# A minibinder on the strands of a Bacillus RidA family protein

The covered surface of this target, a RidA family protein from Bacillus, consisted of β-strands bordered by helices and loops. It offered backbone hydrogen bonds, hydrophobic patches and scattered polar side chains. A 70-residue minibinder ran its single strand between target strands and laid two helices alongside.

Target sequence: MQKKFINPETLPPTFGYSHVVEISNAKRTIYISGQVAINTNGQIVGVGDLATQMQQVFENIKSALETLELQFNDVVKLTFFLTDIPQMAIVRDIRDQYIDTKNPPASSAVAN

Starting binder sequence: MTDEERLQLMLKQARKDIDEFAAIAPIDDPEALFEQVKGELKRQVELLKIFPVLVMVEAWIFAPDPNANQ

A model of the two together, with the target as the first chain:
């Protein structure tokens, strides 16, 4: 399997994501259901605190990847559903602690 | 935003992702995959009713055969 992360010069600059991720010879397509800030004991974490919620969300994704013997650089697309788009700086700061920032996944952010 | 509006936004994104991935990934039955994802998104919307959601993140992975070196 080969992965290529491509940011064509004809597209706008990115902010911590890739415009294009090309995958060849993949054998599995895996969906990780949307993670929210609920820990393994079923407790809600970080009420009213986006940074804390982002940390728990990414720890949950990390745990799912570890169970599959995969890493964050195996992720090809992240989709963020946010209630407050102006707080993207917090989102990017926490995300960048987990992803491979040299070869980041494609990303979508949706106001929710 | 209503729960139905929230679900429709999530479904729109999921449909777009599956359509894009079906062109480049081993997805045997994209419509069956979409129906499974739809079921998950409905459960997630129910969860969001009791939790003030600031963020939810879903992820897609393409991976090699786990048995390629056997």
């Amino acid at each position: 399997m080969q992965k290529k992360f491509i940011n064509p010069e004809t597209l706008p600059p990115t902010f911590g994501y890739s415009h294009v991720v090309e995958i060849s010879n993949a054998k599995r397509t895996i969906y990780i259901s949307g993670q929210v800030a609920i820990n393994t004991n079923g407790q809600i974490v970080g009420v009213g605190d986006l940074a804390t919620q982002m940390q728990q969300v990414f720890e949950n994704i990390k745990s799912a990847l570890e169970t599959l013997e995969l890493q964050f650089n195996d992720v090809v697309k992240l989709t963020f559903f946010l209630t407050d788009i102006p707080q993207m700086a917090i989102v990017r700061d926490i995300r960048d602690q987990y992803i491979d920032t040299k070869n980041p996944p494609a990303s979508s952010a949706v106001a929710n | 935003m209503t729960d139905e509006e929230r679900l429709q936004l999530m479904l729109k994104q999921a449909r777009k992702d599956i359509d894009e991935f079906a062109a480049i990934a081993p997805i045997d039955d994209p419509e069956a995959l979409f129906e499974q994802v739809k079921g998950e998104l409905k459960r997630q919307v129910e969860l969001l009713k009791i939790f003030p959601v600031l963020v939810m993140v879903e992820a897609w992975i393409f991976a090699p055969d786990p048995n390629a070196n056997q």

Every structure and every effect on binding described here was predicted by computer, and none was measured. Each round altered the best binder so far, called the parent, and its changes were carried forward only if the variant ranked higher.

## Round 1: p.Pro26Gly/p.Trp60Phe

Binder loop residue Pro26 rested on target Ala26 and Lys27, while Trp60, in the binder strand, lay against target Thr29, Tyr31 and Lys77. The variant ranked far lower and could not be placed reliably on the target. A looser loop or a smaller aromatic ring may have been responsible.

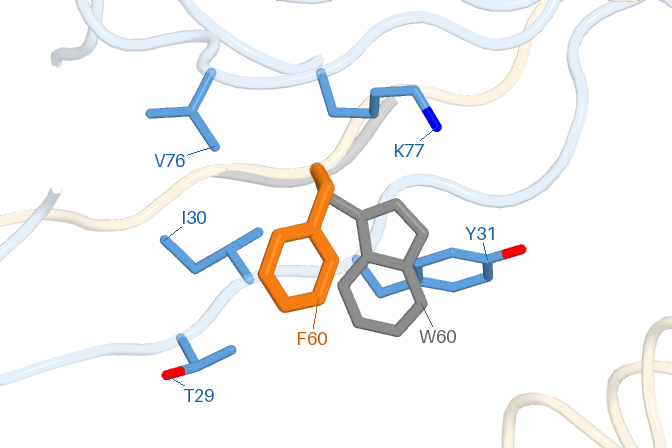
The p.Trp60Phe change, with the old side chain gray, the new one orange, and target residues including Thr29, Tyr31 and Lys77 blue. Only one of the repeated predictions is pictured each time, with dashes for its possible hydrogen bonds; the text follows the consensus of the predictions, so the two can differ.

## Round 2: p.Met1Phe/p.Pro64Asp

The binder's Met1 touched target Asn112, and its Pro64 met target Met1 and Arg28. The pair was predicted to be neutral. Phe1 kept the same partner and Asp64 added a hydrogen bond to the target Met1 backbone, while binder Ala63 lost target Leu70. These positions near the chain ends seemed tolerant.

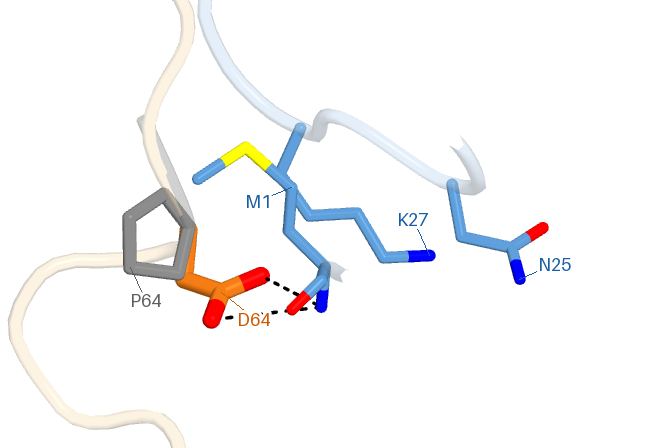
The p.Pro64Asp change beside target Met1, Asn25 and Lys27.

## Round 3: p.Leu54Val/p.Ile61Val

Binder Leu54 lay along target Gly48 to Leu50 and Gln53, and Ile61 reached a hydrophobic cluster including target Ile30, Ile32 and Leu65. Computed binding stayed about level. Both valines touched less of the target, but their backbone pairing survived and binder Phe62 gained a backbone bond to target Asp74, perhaps offsetting the loss.

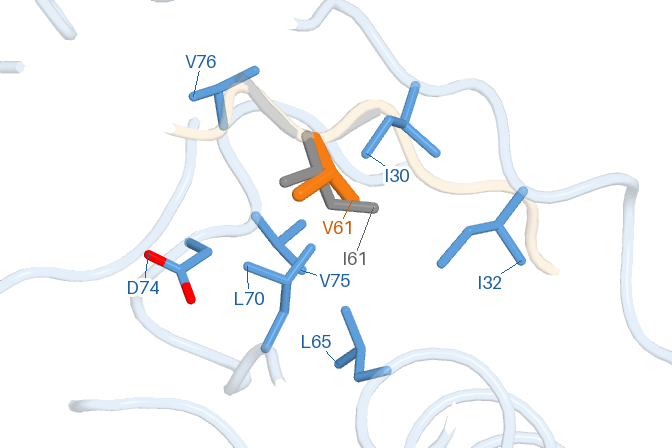
The p.Ile61Val change among target Ile30, Ile32, Leu65 and Val75.

## Round 4: p.Phe21Asp/p.Glu58Ile

Phe21, in the binder's first helix, leaned on target Lys77. Strand residue Glu58 hydrogen-bonded to target Tyr31 and touched Thr79 and Phe81. Computed binding went down steeply, leaving no dependable model of the complex. Isoleucine cannot make that side-chain bond, and aspartate replaces a nonpolar ring with a charge, so either change could have mattered.

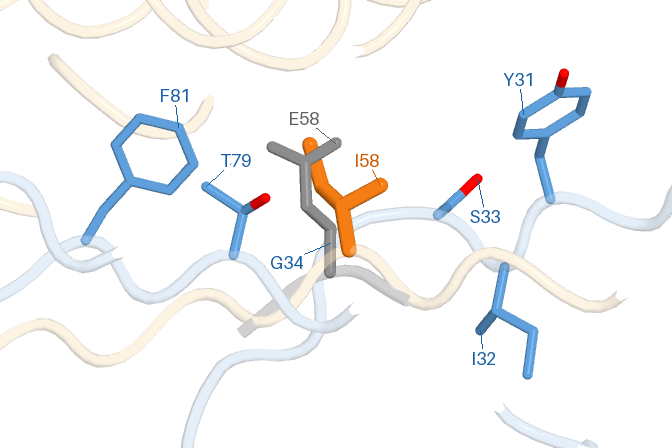
The p.Glu58Ile change near target Tyr31, Thr79 and Phe81.

## Round 5: p.Phe51Ala/p.Ala63Leu

Binder loop residue Phe51 contacted target Ile44, and Ala63, at the strand's end, contacted target Arg28 and Leu70. The variant ranked alongside the parent. Ala51 only grazed target Ile44, whereas Leu63 extended to target Ile30. Either the phenyl ring contributed little or the leucine made up for it.

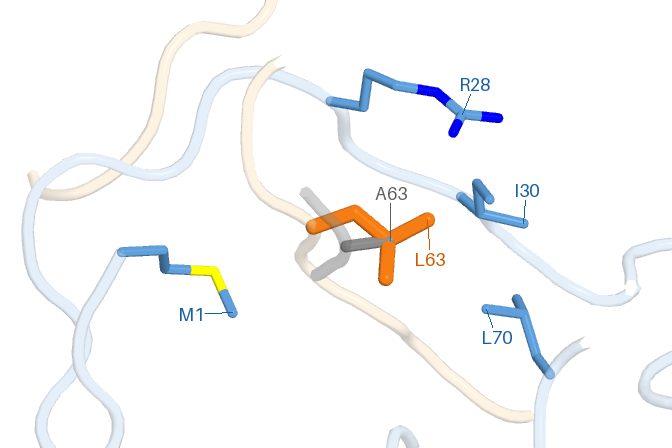
The p.Ala63Leu change with target Arg28, Ile30 and Leu70.

## Round 6: p.Phe21Met/p.Glu58Gln

The parent was still the starting binder, with Phe21 on target Lys77 and Glu58 bonded to target Tyr31. These changes were predicted to be beneficial, and the variant became the parent.

Gln58 kept the hydrogen bond, and Met21 only brushed target Lys77. The binder's first helix gained contacts with target Val110 and Asn112, although its Pro26 lost contacts. A neutral amide may be cheaper than a carboxylate to shelter between target Tyr31 and Phe81, but neither change was tested alone.

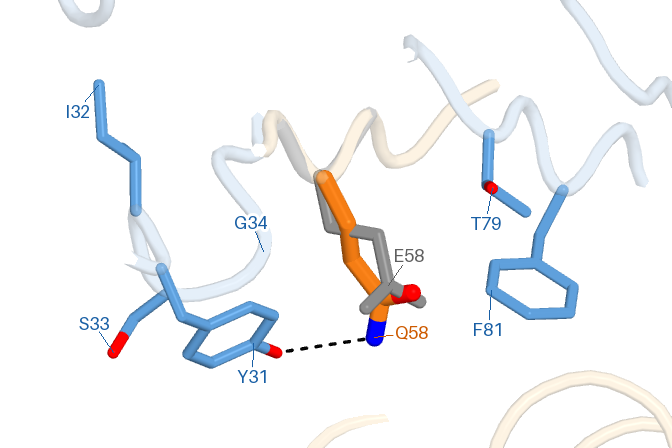
The p.Glu58Gln change near target Tyr31, Thr79 and Phe81.

## Round 7: p.Ala59Met/p.Trp60His

Binder Ala59 sat against target Ile32 and paired with its backbone, while Trp60 paired with target Val76 and Lys77 on the other side. The variant ranked far below the parent, with no trustworthy bound arrangement. Methionine may have crowded the strand, or histidine may have covered too little of the tryptophan's site.

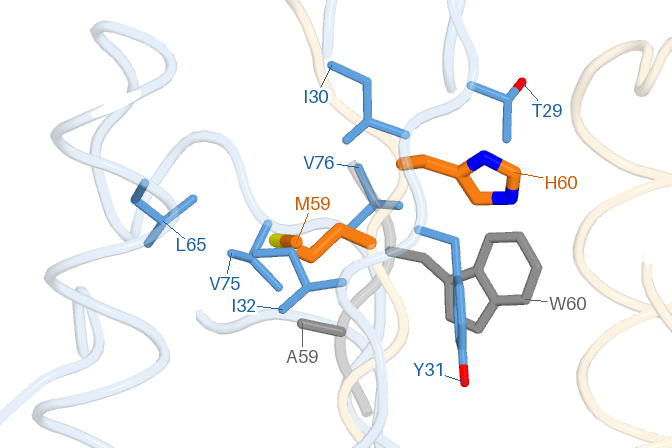
The p.Ala59Met/p.Trp60His variant laid onto the parent's pose, with target Thr29, Tyr31, Ile32 and Val75.

## Round 8: p.Met21Gln/p.Gln58Trp

Binder Met21 scarcely reached target Lys77, and Gln58 hydrogen-bonded to target Tyr31. Computed binding went down. Gln21 remained marginal, and Trp58 added contact with target Gly34 and Thr79 but gave up the bond to Tyr31. Extra bulk was possibly a poor exchange for a well-placed polar group.

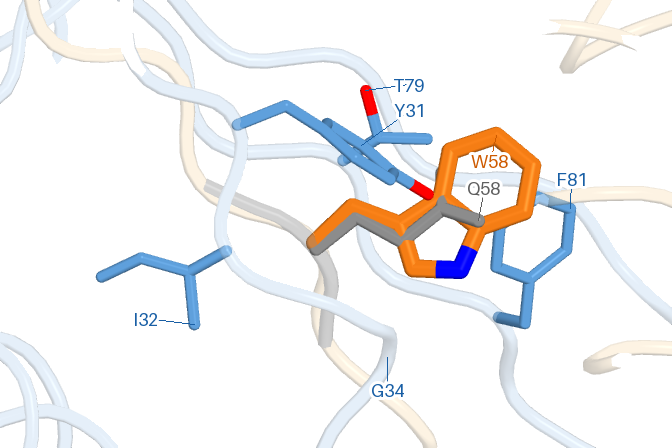
The p.Gln58Trp change with target Tyr31, Gly34, Thr79 and Phe81.

## Round 9: p.Leu9Tyr/p.Ile27Gln

Leu9, in the binder's first helix, skimmed target Ala111, and loop residue Ile27 rested on target Thr29. The changes were predicted to be deleterious. Tyr9 found no stable partner, while Gln27 still met target Thr29. Hydrogen bonds from binder Arg6 to the target Asn112 backbone and from binder Glu40 to target Tyr31 disappeared, suggesting that the helices had shifted.

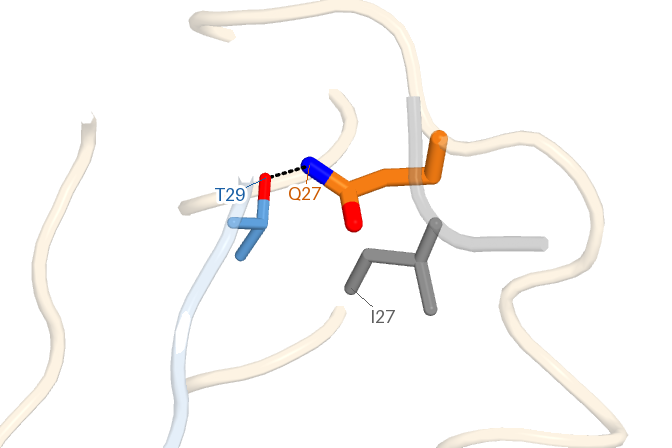
The p.Ile27Gln change next to target Thr29.

## Round 10: p.Leu9Trp/p.Ala59Arg

Binder Leu9 lay at the rim near target Ala111, and the methyl group of Ala59 faced target Ile32. Computed binding fell sharply, and the binder's position became uncertain. A long, charged arginine probably suited this hydrophobic site poorly, though the tryptophan may have contributed.

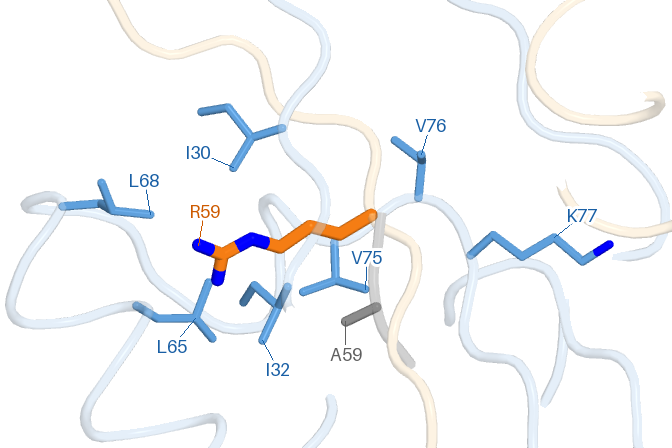
The p.Ala59Arg change laid onto the parent's pose, among target Ile30, Ile32, Leu65 and Val75.

## Round 11: p.Ala25Gln/p.Val55Ile

Binder Ala25 lightly touched target Ala26 and Thr29, while Val55, just before the strand, nestled among target Leu50, Gln53, Met54 and Leu82. The ranking was essentially unchanged. Gln25 settled on target Ala26 and Lys27, and Ile55 also reached target Phe80, but the added contact brought no predicted benefit.

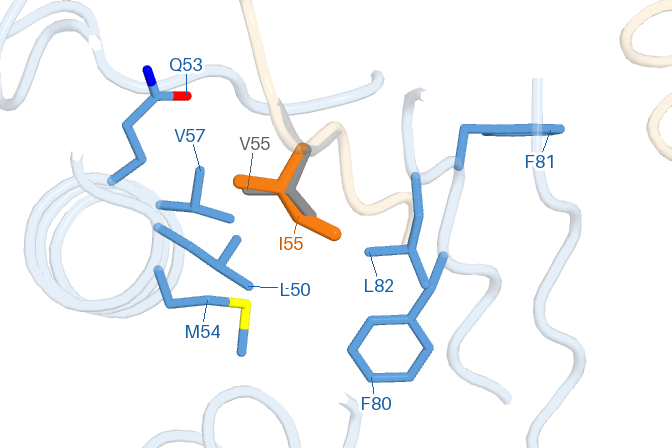
The p.Val55Ile change among target Leu50, Met54, Phe80 and Leu82.

## Round 12: p.Met56Tyr/p.Trp60Leu

In the binder strand, Met56 touched target Gly34, Val36 and Phe81, and Trp60 spanned target Thr29, Tyr31 and Lys77. The pair was predicted to be strongly deleterious and gave no reliable complex. Every replacement of Trp60 had now ended this way, implying a need for its broad ring, although each came with another change.

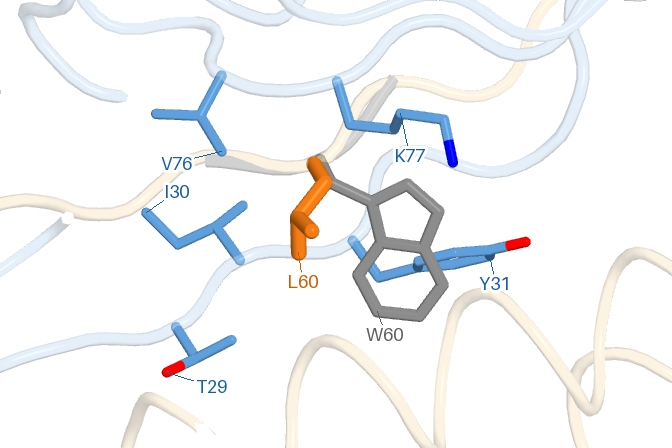
The p.Trp60Leu change with target Thr29, Tyr31 and Lys77.

## Round 13: p.Phe51Asp/p.Val55Ala

In the loop leading into the binder strand, Phe51 touched target Ile44, and Val55 contacted target Leu50, Gln53, Met54 and Leu82. The variant ranked far higher and became the parent.

Asp51 lay against target Val47 and hydrogen-bonded to Gln53 and the Gly48 backbone, while Ala55 made only glancing contacts. The binder's second helix gained contacts with target Ser33 and Phe81. The carboxylate plausibly anchored the loop and the smaller alanine may have let it resettle, but their shares could not be separated.

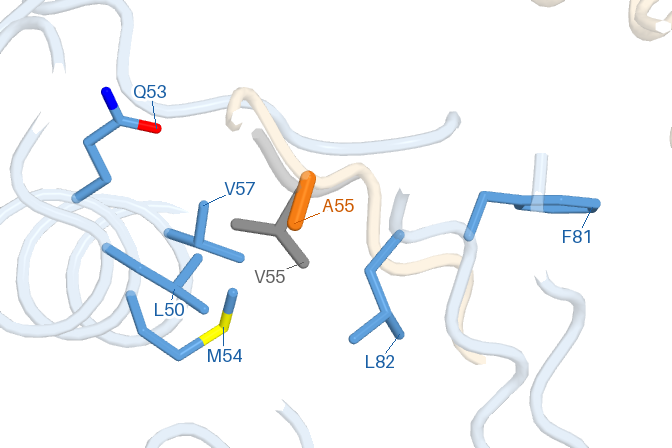
The p.Val55Ala change among target Leu50, Gln53, Met54 and Leu82.

## Round 14: p.Ala55Pro/p.Phe62Pro

Binder Ala55 sat loosely near target Leu50 and Gln53, and strand residue Phe62 covered target Ile23, Ala26, Thr29 and Val76. Computed binding went up, and both prolines were carried forward.

Pro55 fitted against target Leu50, Gln53 and Met54, and Pro62 against target Met1, Ile23 and Val76. Binder Met21 moved onto target Thr29 and Val76, perhaps using room left by the phenyl ring. Proline also restricts the backbone, which may have favored the bound shape at either position.

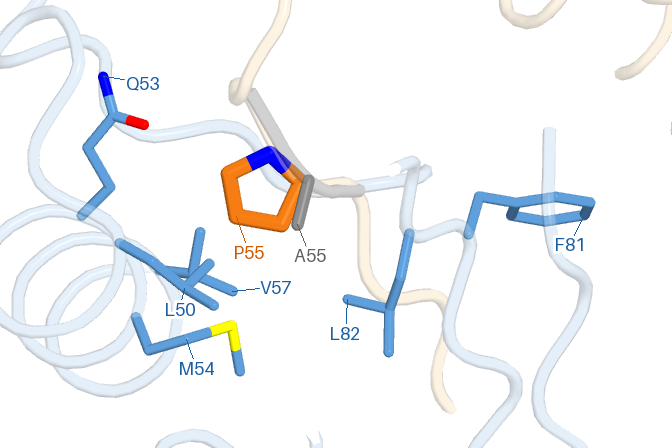
The p.Ala55Pro change with target Leu50, Gln53 and Met54.

## Round 15: p.Asp17Tyr/p.Ile24Trp

From the binder's first helix, Asp17 formed a salt bridge with target Lys77 and a hydrogen bond with Thr79, while Ile24 touched target Ile23. A far lower rank followed, with no credible placement of the binder. Losing the charge pair was one likely cause, and crowding by the large rings another.

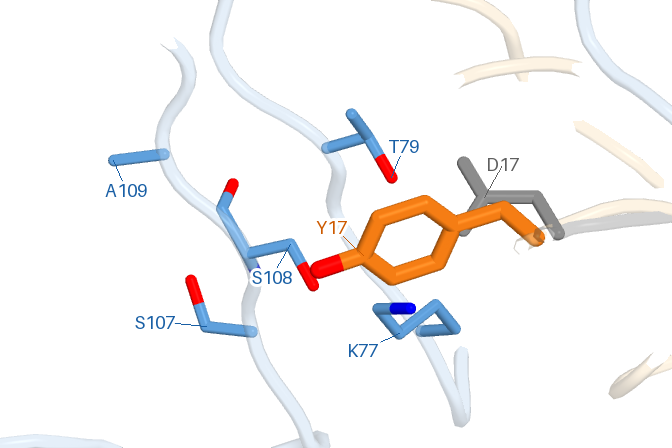
The p.Asp17Tyr change laid onto the parent's pose, near target Lys77, Thr79 and Ser108.

## Round 16: p.Gln58His/p.Ala63Asn

Binder Gln58 bonded to target Tyr31, and Ala63 rested on target Arg28 and Ile30. The variant ranked lower. His58 preserved the hydrogen bond, so its contacts did not explain the drop. Asn63 turned toward target Met1, Ala26 and Lys27, and binder Ala25 lost its hold on target Thr29, a rearrangement that may have been costly.

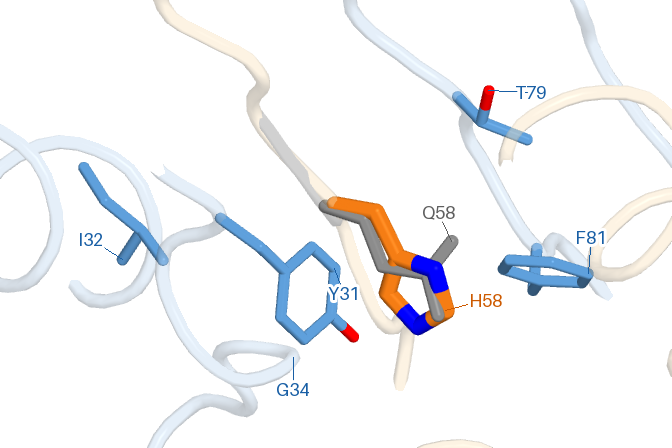
The p.Gln58His change near target Tyr31, Gly34 and Phe81.

## Round 17: p.Glu40Ser/p.Asp51Met

Glu40, in the binder's second helix, hydrogen-bonded to target Tyr31, Ser33 and the Gly34 backbone, and Asp51 to target Gly48 and Gln53. Computed binding went down by a large margin. Ser40 hardly reached target Gly34, and Met51 touched target Ile44 and Val47 without hydrogen bonding. Nonpolar contact apparently could not replace the lost polar networks, whose separate worth remained unknown.

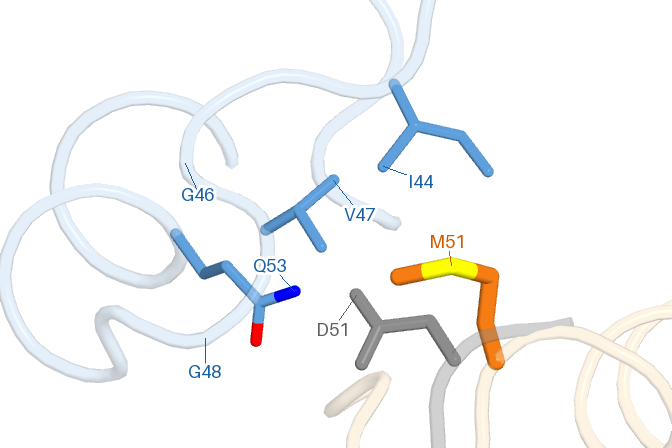
The p.Asp51Met change with target Ile44, Val47, Gly48 and Gln53.

## Round 18: p.Gln13Thr/p.Met56Val

Binder helix residue Gln13 lay across target Thr79, Phe81 and Val110, and Met56 met target Gly34, Val36 and Phe81. The pair was predicted to be deleterious. Val56 kept the same partners, but Thr13 no longer reached target Thr79, and binder Gln58 lost target Phe81. The shorter, branched side chains probably covered this face less closely.

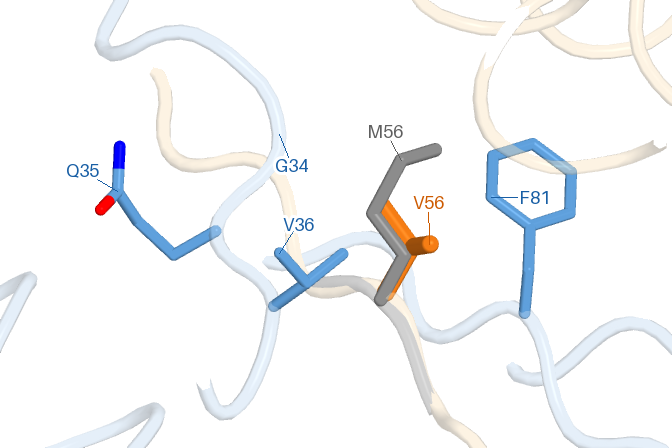
The p.Met56Val change beside target Gly34, Val36 and Phe81.

## The resulting design: p.Phe21Met/p.Phe51Asp/p.Val55Pro/p.Glu58Gln/p.Phe62Pro

The best design was the round 14 variant, which also inherited changes from rounds 6 and 13. It ranked far higher than the start, and its interface was predicted with confidence.

Final binder sequence: MTDEERLQLMLKQARKDIDEMAAIAPIDDPEALFEQVKGELKRQVELLKIDPVLPMVQAWIPAPDPNANQ

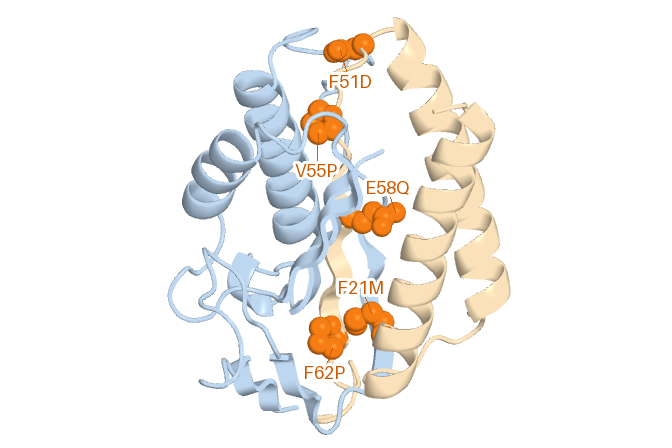
The whole final complex, with the target pale blue, the binder pale orange, and side chains that differ from the start as orange spheres.

## What the predictions favored for this target

The modelled interface centered on binder residues 56 to 63, whose backbone paired with the target on both sides. Here the predictions favored methionine at 56, glutamine at 58 facing target Tyr31, a small alanine at 59 against target Ile32, and tryptophan at 60. Position 61 accepted isoleucine or valine, and 63 alanine or leucine. The highest-ranked design had compact, rigid prolines at 55 and 62.

Around the strand, the predictions favored acidic side chains with defined partners: binder Asp17 for target Lys77, binder Glu40 for target Tyr31 and Ser33, and binder Asp51 for target Gly48 and Gln53.

They disfavored variants that removed those acids, enlarged position 59, shrank position 60, or put a hydrophobic or aromatic residue at 58. Added contact alone did not ensure better computed binding. Because all changes came in pairs, each single-position preference remained an inference.